Scientist: The starting design is an 89-residue minibinder against a phage tail assembly protein from Mailhella.

Target: MKENITLKYPLNLADGKLSNIFIRRPDLGDLLDCPVKDASDIKGEAVLLARLCGMNMEDFRKLDLEDYLQVQKSYLRFRIGNDVEEGSDASVRDSVPAHGMGA

Starting binder: GPTFEEILAAVEERLGGPEEFAKHDPADLQEFMEEKGAEAESEDEIIDIYLDLKQIVADFSPAMSPEKARAFFNAAERGYLAAIRRRRQ

Modelled complex:
Amino acid sequence: MKENITLKYPLNLADGKLSNIFIRRPDLGDLLDCPVKDASDIKGEAVLLARLCGMNMEDFRKLDLEDYLQVQKSYLRFRIGNDVEEGSDASVRDSVPAHGMGA
Amino acid sequence: GPTFEEILAAVEERLGGPEEFAKHDPADLQEFMEEKGAEAESEDEIIDIYLDLKQIVADFSPAMSPEKARAFFNAAERGYLAAIRRRRQ
Repeated sequence: MKENITLKYPLNLADGKLSNIFIRRPDLGDLLDCPVKDASDIKGEAVLLARLCGMNMEDFRKLDLEDYLQVQKSYLRFRIGNDVEEGSDASVRDSVPAHGMGA
Repeated sequence: GPTFEEILAAVEERLGGPEEFAKHDPADLQEFMEEKGAEAESEDEIIDIYLDLKQIVADFSPAMSPEKARAFFNAAERGYLAAIRRRRQ
């Protein structure tokens, strides 16, 4: 599944104007090929996110930071879903209404 | 949810500007994130606050060692994950 991100500041690339980015959910290969050391690994994160957006780094690094923020948010929503499935316990659902989890 | 400027103001009130912030234990930022996460209305708001804190740490990082900056980044992430986990219980 891919999410669409409409760029607030479109890119003027060699092949034309880019106004939308589509980011896909990461799979295991993405994480193995594009490891991110920890939360301080800004470059590692950017490399991973560029791959998820299907963009080379030459183009991806041109993103306005406000638009990059939206890419980061989309990625975190994907990871929250994965984190929930790994850390989720079905018995918690039975005792209290679970919070609705978008994504 | 709160704007970046509102989060920055709250950080500065509790932890100070760049030089004073740098003197805090990174666990203080973790606690701040957990508290703001508890007050948040949605997971999207928790994500927004977390990303705002990462930007603030990046902006304040010239006032501290690279090692201290790394510790603050990781403390913000710990607070974020704890906030998400608590909300889903």

How does it sit?

Colleague: All structures and binding outcomes here come from prediction, not measurement. The binder's fourth helix lays Ile47, Tyr50 and Leu51 against a target helix bearing Leu69, Gln72, Lys73, Leu76 and Ile80. Binder Asp44, Asp48 and Lys54 form salt bridges with target Arg77, Lys73 and Glu45, respectively. The fifth helix meets the target's loop from Lys37 to Ser40 and also reaches Ile80.

Scientist: Binder Pro66, in the fifth helix, has no steady target contact. Does P66S make the design a weaker predicted binder?

Colleague: No, predicted binding is about the same. Serine makes no steady contact either, and the parent sequence keeps proline.

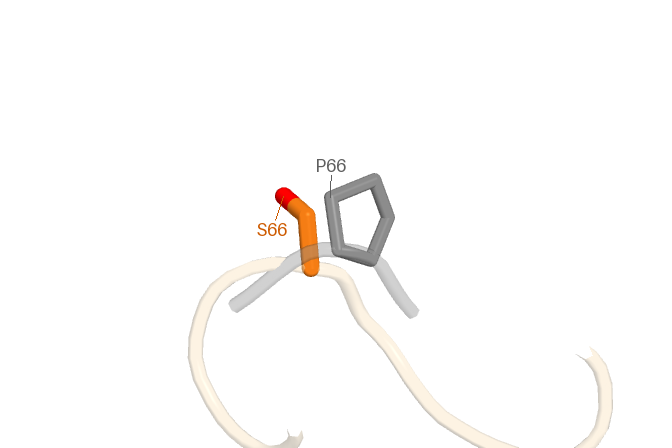
P66S, with no target residue near enough to draw; close-ups show old side chains gray, new ones orange and target residues blue. These views use one predicted model apiece and draw its polar contacts as dashes; the text goes by what most predictions agree on, which may be fewer bonds.

Scientist: Binder Arg88 rests against target Ile80 and hydrogen-bonds to its backbone. Is R88Q predicted to be stronger, weaker or no different?

Colleague: Stronger, and it becomes the parent sequence. Glutamine only grazes Ile80, but the pose shifts and binder Glu43 now meets that residue. The shorter, neutral side chain may allow a better overall seating.

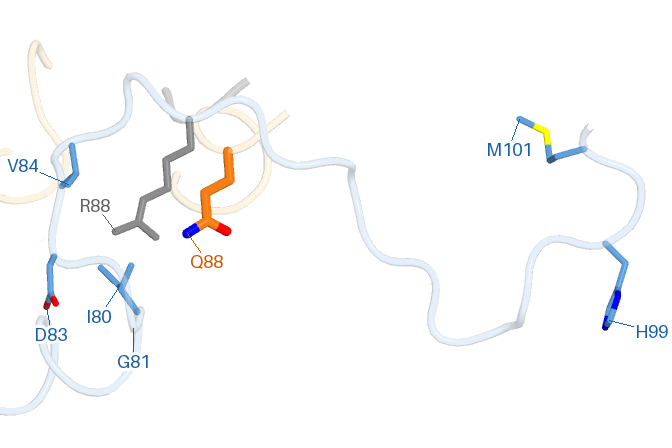
R88Q near target Ile80, Gly81, Asp83 and Val84.

Scientist: Binder Ile47 lies against target Lys73, Leu76, Arg77 and Ile80. Is predicted binding diminished in the I47R variant?

Colleague: Yes, diminished. The pose moves, and both position 47 and binder Glu43 lose Ile80. New contacts, including a salt bridge from binder Glu77 to target Arg79, do not compensate. A positive charge probably suits this greasy patch between two basic residues poorly.

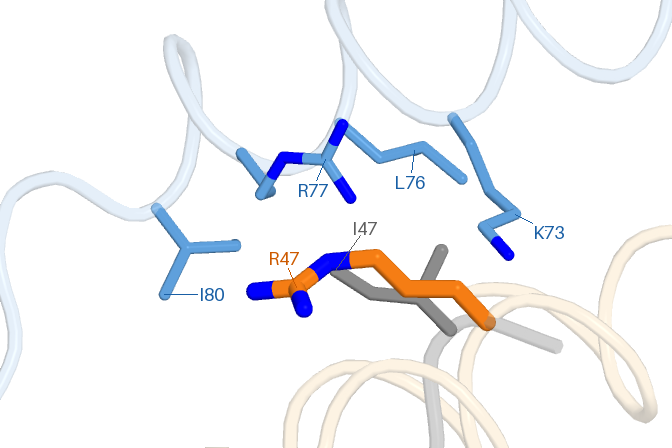
I47R with target Lys73, Leu76, Arg77 and Ile80.

Scientist: Binder Ser42 is in a loop without steady target contact, while Asn74 hydrogen-bonds to target Asp38 and the Ala39 backbone. With S42R+N74D, would predicted binding suffer?

Colleague: Yes, greatly, and no reliable pose emerges. Aspartate would lose the amide's hydrogen-bond donor and face another acid in target Asp38. That is a plausible cause, though neither change is tested alone.

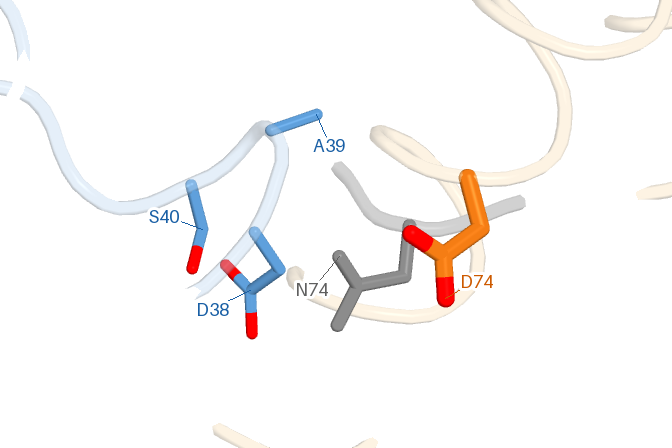
N74D with target Asp38, Ala39 and Ser40.

Scientist: Binder Lys54 pairs with target Glu45, Arg70 touches target Ser40, and Glu77 touches target Ala39. Does K54I+R70M+E77D weaken predicted binding?

Colleague: Yes, by a lot, and the binder cannot be placed with confidence. Isoleucine cannot form the salt bridge, which may matter, but the three effects are inseparable.

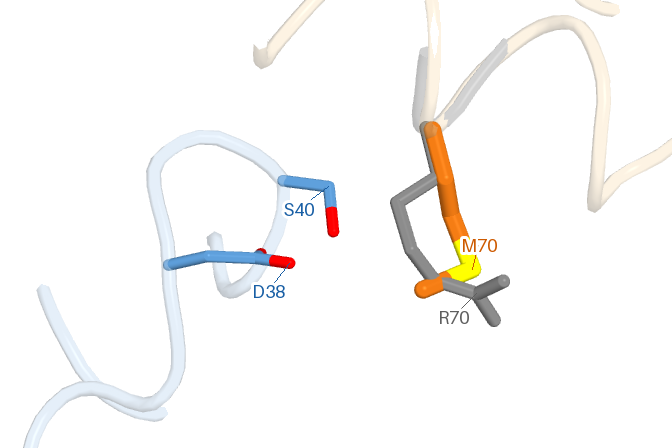
R70M near target Asp38 and Ser40, with the variant laid onto the parent's pose.

Scientist: Binder Asp44 pairs with target Arg77 and lies near target Glu85. Leu51 contacts target Leu69, Gln72, Lys73 and Leu76, and Phe73 covers target Ala39 and Ser40. Where does the prediction put D44R+L51S+F73Q: stronger, weaker or unchanged?

Colleague: Much weaker, with no trustworthy pose. A salt bridge would become a like-charge pair while two hydrophobic side chains turn polar. Any of these could contribute.

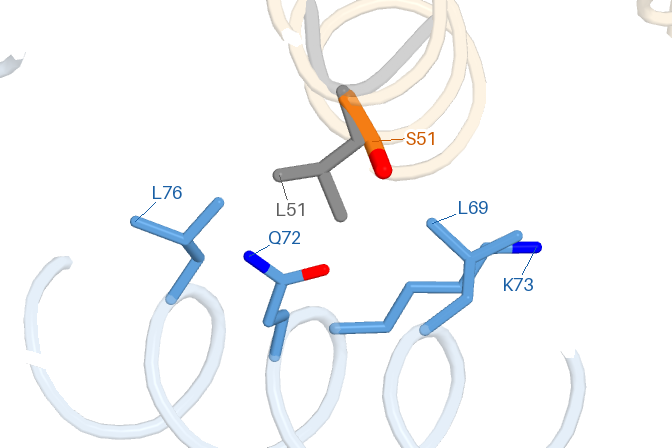
L51S with target Leu69, Gln72, Lys73 and Leu76, the variant laid onto the parent's pose.

Scientist: Binder Phe73 sits on target Ala39 and Ser40, while Leu81 has no steady partner. Is modelled binding diminished with F73Y+L81E?

Colleague: No, it is enhanced, and both changes join the parent sequence. Tyr73 keeps those contacts and reaches target Ile42, Glu81 brushes target His99, and binder Lys54 gains a hydrogen bond to the target's Ala39 backbone. Tyrosine may cover the loop more fully, though the credit belongs to the pair.

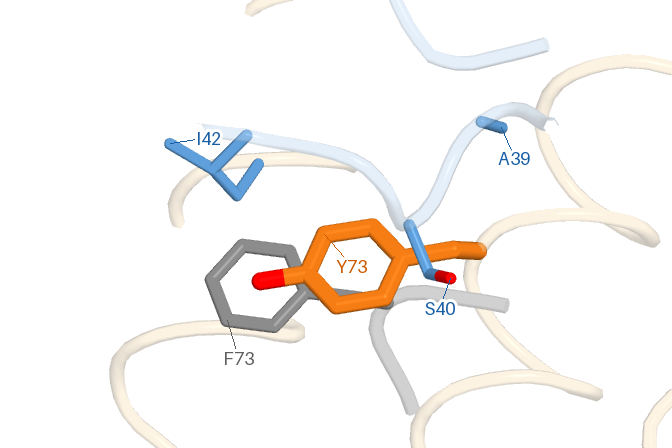
F73Y with target Ala39, Ser40 and Ile42.

Scientist: Binder Glu43 touches target Ile80, and Arg85 has no lasting contact. If E43D+R85E were made, would binding be expected to suffer?

Colleague: No, it would hold about steady in the prediction. Asp43 still reaches Ile80, and Glu85 just skims target Pro97, so the interface seems little altered. The parent sequence stays.

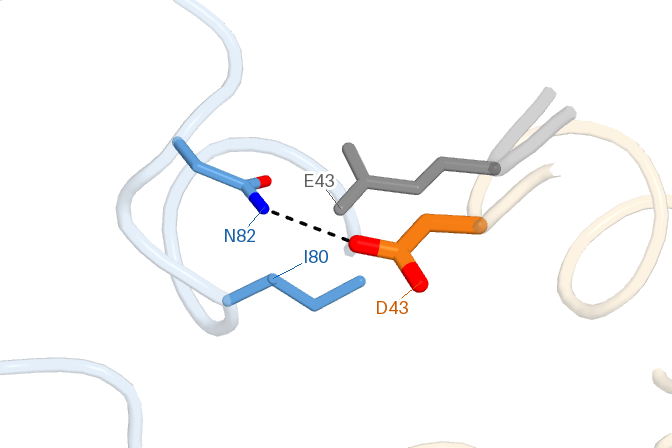
E43D with target Ile80 and Asn82.

Scientist: Binder Leu51 nestles among target Leu69, Gln72, Lys73 and Leu76. Does L51A alone make a weaker predicted binder?

Colleague: Yes, far weaker. Alanine reaches only Lys73. Binder Asp48 gains contact with that lysine, but Lys54 loses its backbone hydrogen bond. Leucine's bulk probably fills a space that a methyl group leaves open, which could also help explain the earlier variant containing L51S.

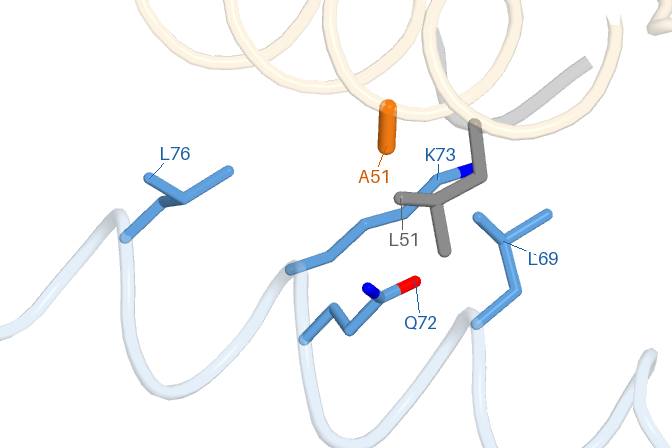
L51A with target Leu69, Gln72, Lys73 and Leu76.

Scientist: In this parent sequence, binder Arg70 forms a salt bridge with target Asp38 and touches Ser40, though it lies near the like-charged Lys37. Which bin does R70H fall into: stronger, weaker or unchanged predicted binding?

Colleague: Weaker. Histidine retains only Ser40. Shorter and mostly neutral, it gives up the Asp38 pairing without a replacement, which may explain the loss in this background.

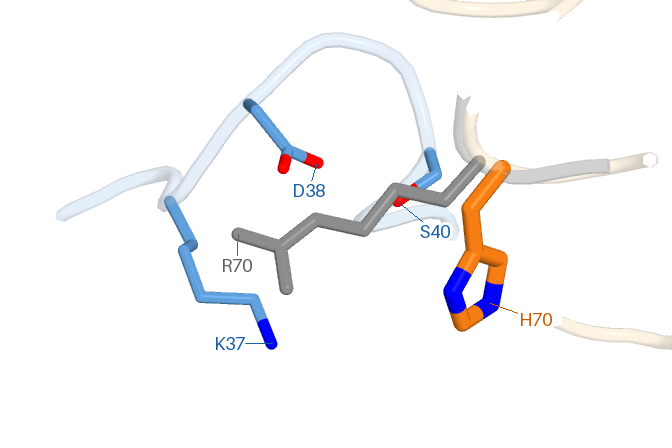
R70H with target Lys37, Asp38 and Ser40.

Scientist: Binder Glu77 rests on target Ala39. Is predicted binding diminished by the charge reversal E77K?

Colleague: No, it is essentially undiminished. Lysine keeps Ala39 and adds target Met101, Gly102 and Ala103. Binder Tyr80 gains target Leu76, while Lys54 loses its backbone hydrogen bond. Charge seems unimportant here, and more contacts bring no net gain, so the change is not kept.

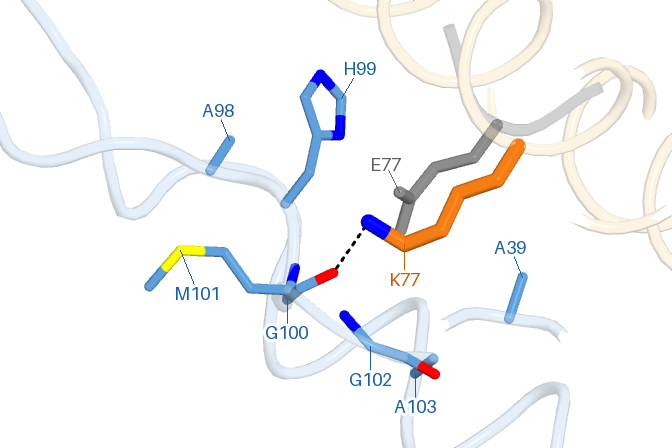
E77K with target Ala39 and the stretch from Ala98 to Ala103.

Scientist: Binder Arg70 pairs with target Asp38 and touches Ser40, Tyr73 covers target Ala39, Ser40 and Ile42, and Arg85 has no steady partner. Would R70Q+Y73W+R85Y hurt predicted binding?

Colleague: Yes, severely. Gln70 keeps Ser40 but trades the salt bridge for a hydrogen bond, Trp73 misses Ile42, and Tyr85 finds no steady contact. The lost charge pair and the larger ring's fit are both suspects.

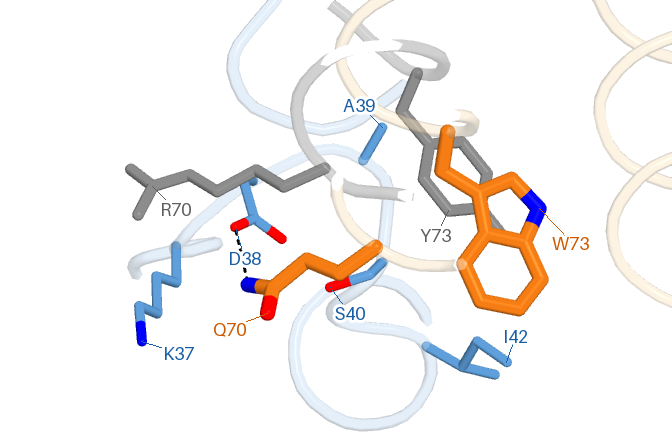
R70Q and Y73W with target Lys37, Asp38, Ala39, Ser40 and Ile42.

Scientist: Binder Glu43 touches target Ile80, Asp44 pairs with target Arg77, and Ile47 spans target Lys73, Leu76, Arg77 and Ile80. Does E43Q+D44E+I47V make a weaker binder in the prediction?

Colleague: Yes, much weaker. Gln43 holds on to Ile80, but Glu44 loses the salt bridge and Val47 reaches only Lys73 and Leu76. These are conservative changes, so exact side-chain length may matter here, though no single one can be blamed.

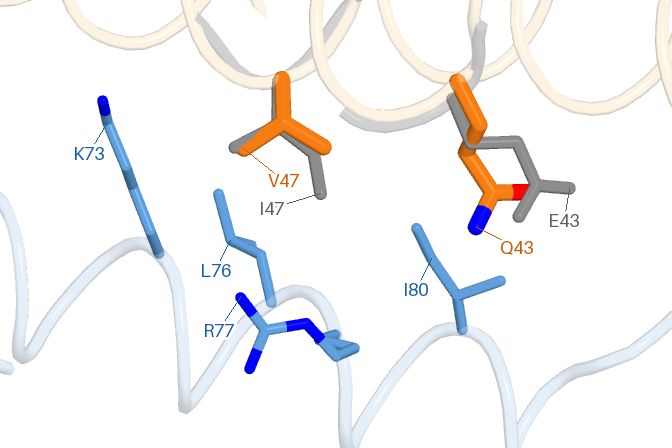
I47V and E43Q with target Lys73, Leu76, Arg77 and Ile80.

Scientist: Binder Lys23, in the second helix, and Asp52, in the fourth, lack steady target contacts, while Glu77 touches target Ala39. Is K23R+D52Y+E77Y predicted stronger, weaker or the same?

Colleague: Stronger, and all three enter the parent sequence. Tyr52 meets target Leu69, Tyr77 contacts target Ala39 and Ala103, and Arg23 has no steady partner. As with E77K, binder Tyr80 gains target Leu76 and Lys54 loses its backbone hydrogen bond, so those shifts alone are an unlikely explanation. The new rings may extend the nonpolar interface, but neither is isolated.

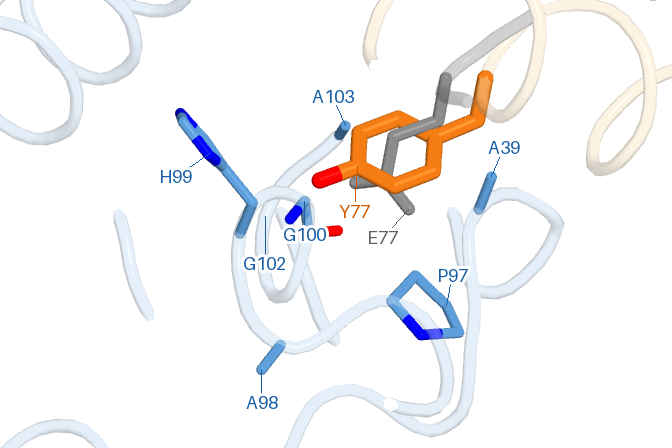
E77Y with target Ala39, Pro97, Ala98, His99, Gly100, Gly102 and Ala103.

Scientist: Binder Glu43 now only grazes target Ile80. Arg70 touches target Ser40 and lies near Lys37, without its Asp38 salt bridge. Is predicted binding diminished with E43D+R70E?

Colleague: No, it is about level, so the parent sequence stands. Asp43 rests on Ile80. Glu70 keeps Ser40 and pairs with Lys37, but sits near Asp38. With opposite charges adjacent on the target, either charge at position 70 may meet both attraction and repulsion.

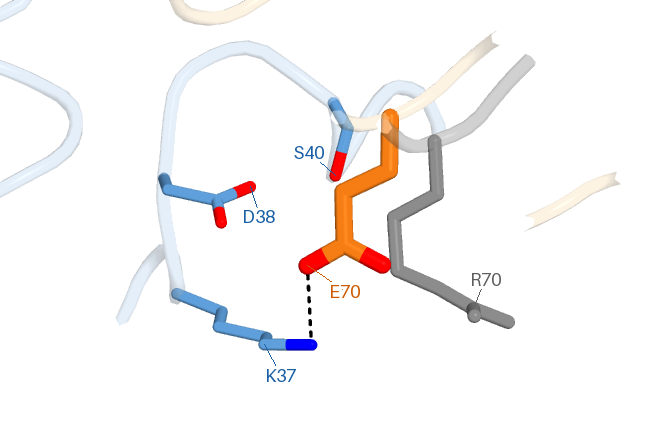
R70E with target Lys37, Asp38 and Ser40.

Scientist: Binder Ile47 contacts target Lys73, Leu76, Arg77 and Ile80, Tyr50 lies on target Leu76, and Ile84 on target Ile80. With I47L+Y50W+I84V, would predicted binding suffer?

Colleague: Yes, heavily, and no dependable pose remains to show why. All three stay hydrophobic, so altered shape is a reasonable guess.

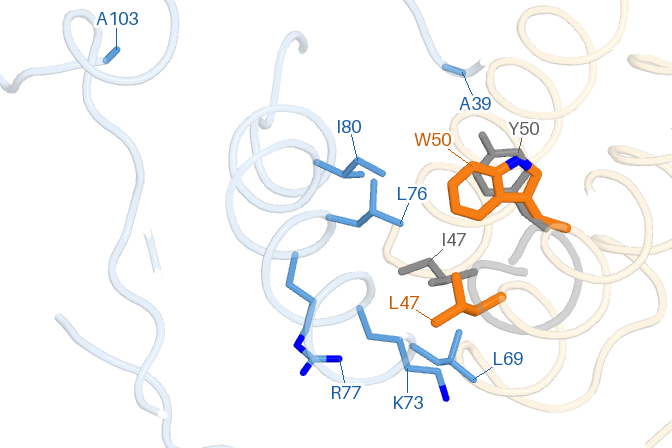
I47L and Y50W near target Leu69, Lys73, Leu76, Arg77 and Ile80.

Scientist: Which design is best overall?

Colleague: The one carrying K23R+D52Y+F73Y+E77Y+L81E+R88Q. Its predicted binding is far better than the start's, and its modelled interface is confident.

Final binder: GPTFEEILAAVEERLGGPEEFARHDPADLQEFMEEKGAEAESEDEIIDIYLYLKQIVADFSPAMSPEKARAFYNAAYRGYEAAIRRRQQ

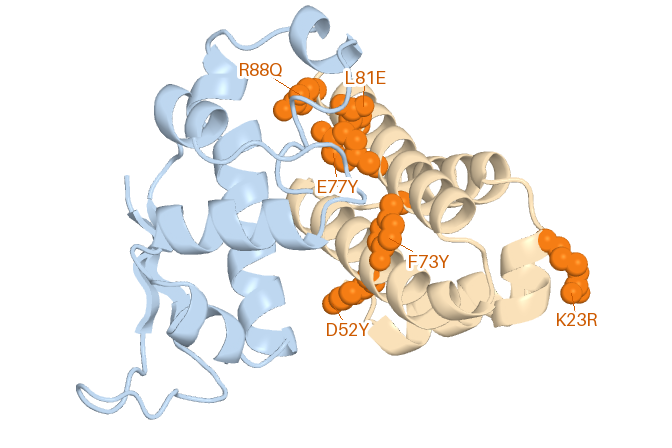
The final complex, with the target pale blue, the binder pale orange and side chains that differ from the start as orange spheres.

Scientist: What does this target want from a binder?

Colleague: The predictions favor a closely fitted hydrophobic core against the target helix from Leu69 to Ile80. Binder Leu51 and Ile47 have the clearest support, with Tyr50, Tyr52, Tyr80 and Ile84 around them. The best design flanks this core with salt bridges from binder Asp44, Asp48 and Lys54 to target Arg77, Lys73 and Glu45.

Against the target loop, the predictions favor tyrosines at binder positions 73 and 77 and the hydrogen-bonding amide of Asn74, although that evidence comes from combined changes. Position 70 appears to accept either charge, depending on background, and position 88 does better with glutamine than arginine.

They argue against shrinking Leu51, putting arginine at 47 or histidine at 70 and, less certainly, placing an acid at 74. Even mild substitutions grouped around the core fare badly, so they favor preserving its shape and adding contacts at its edges.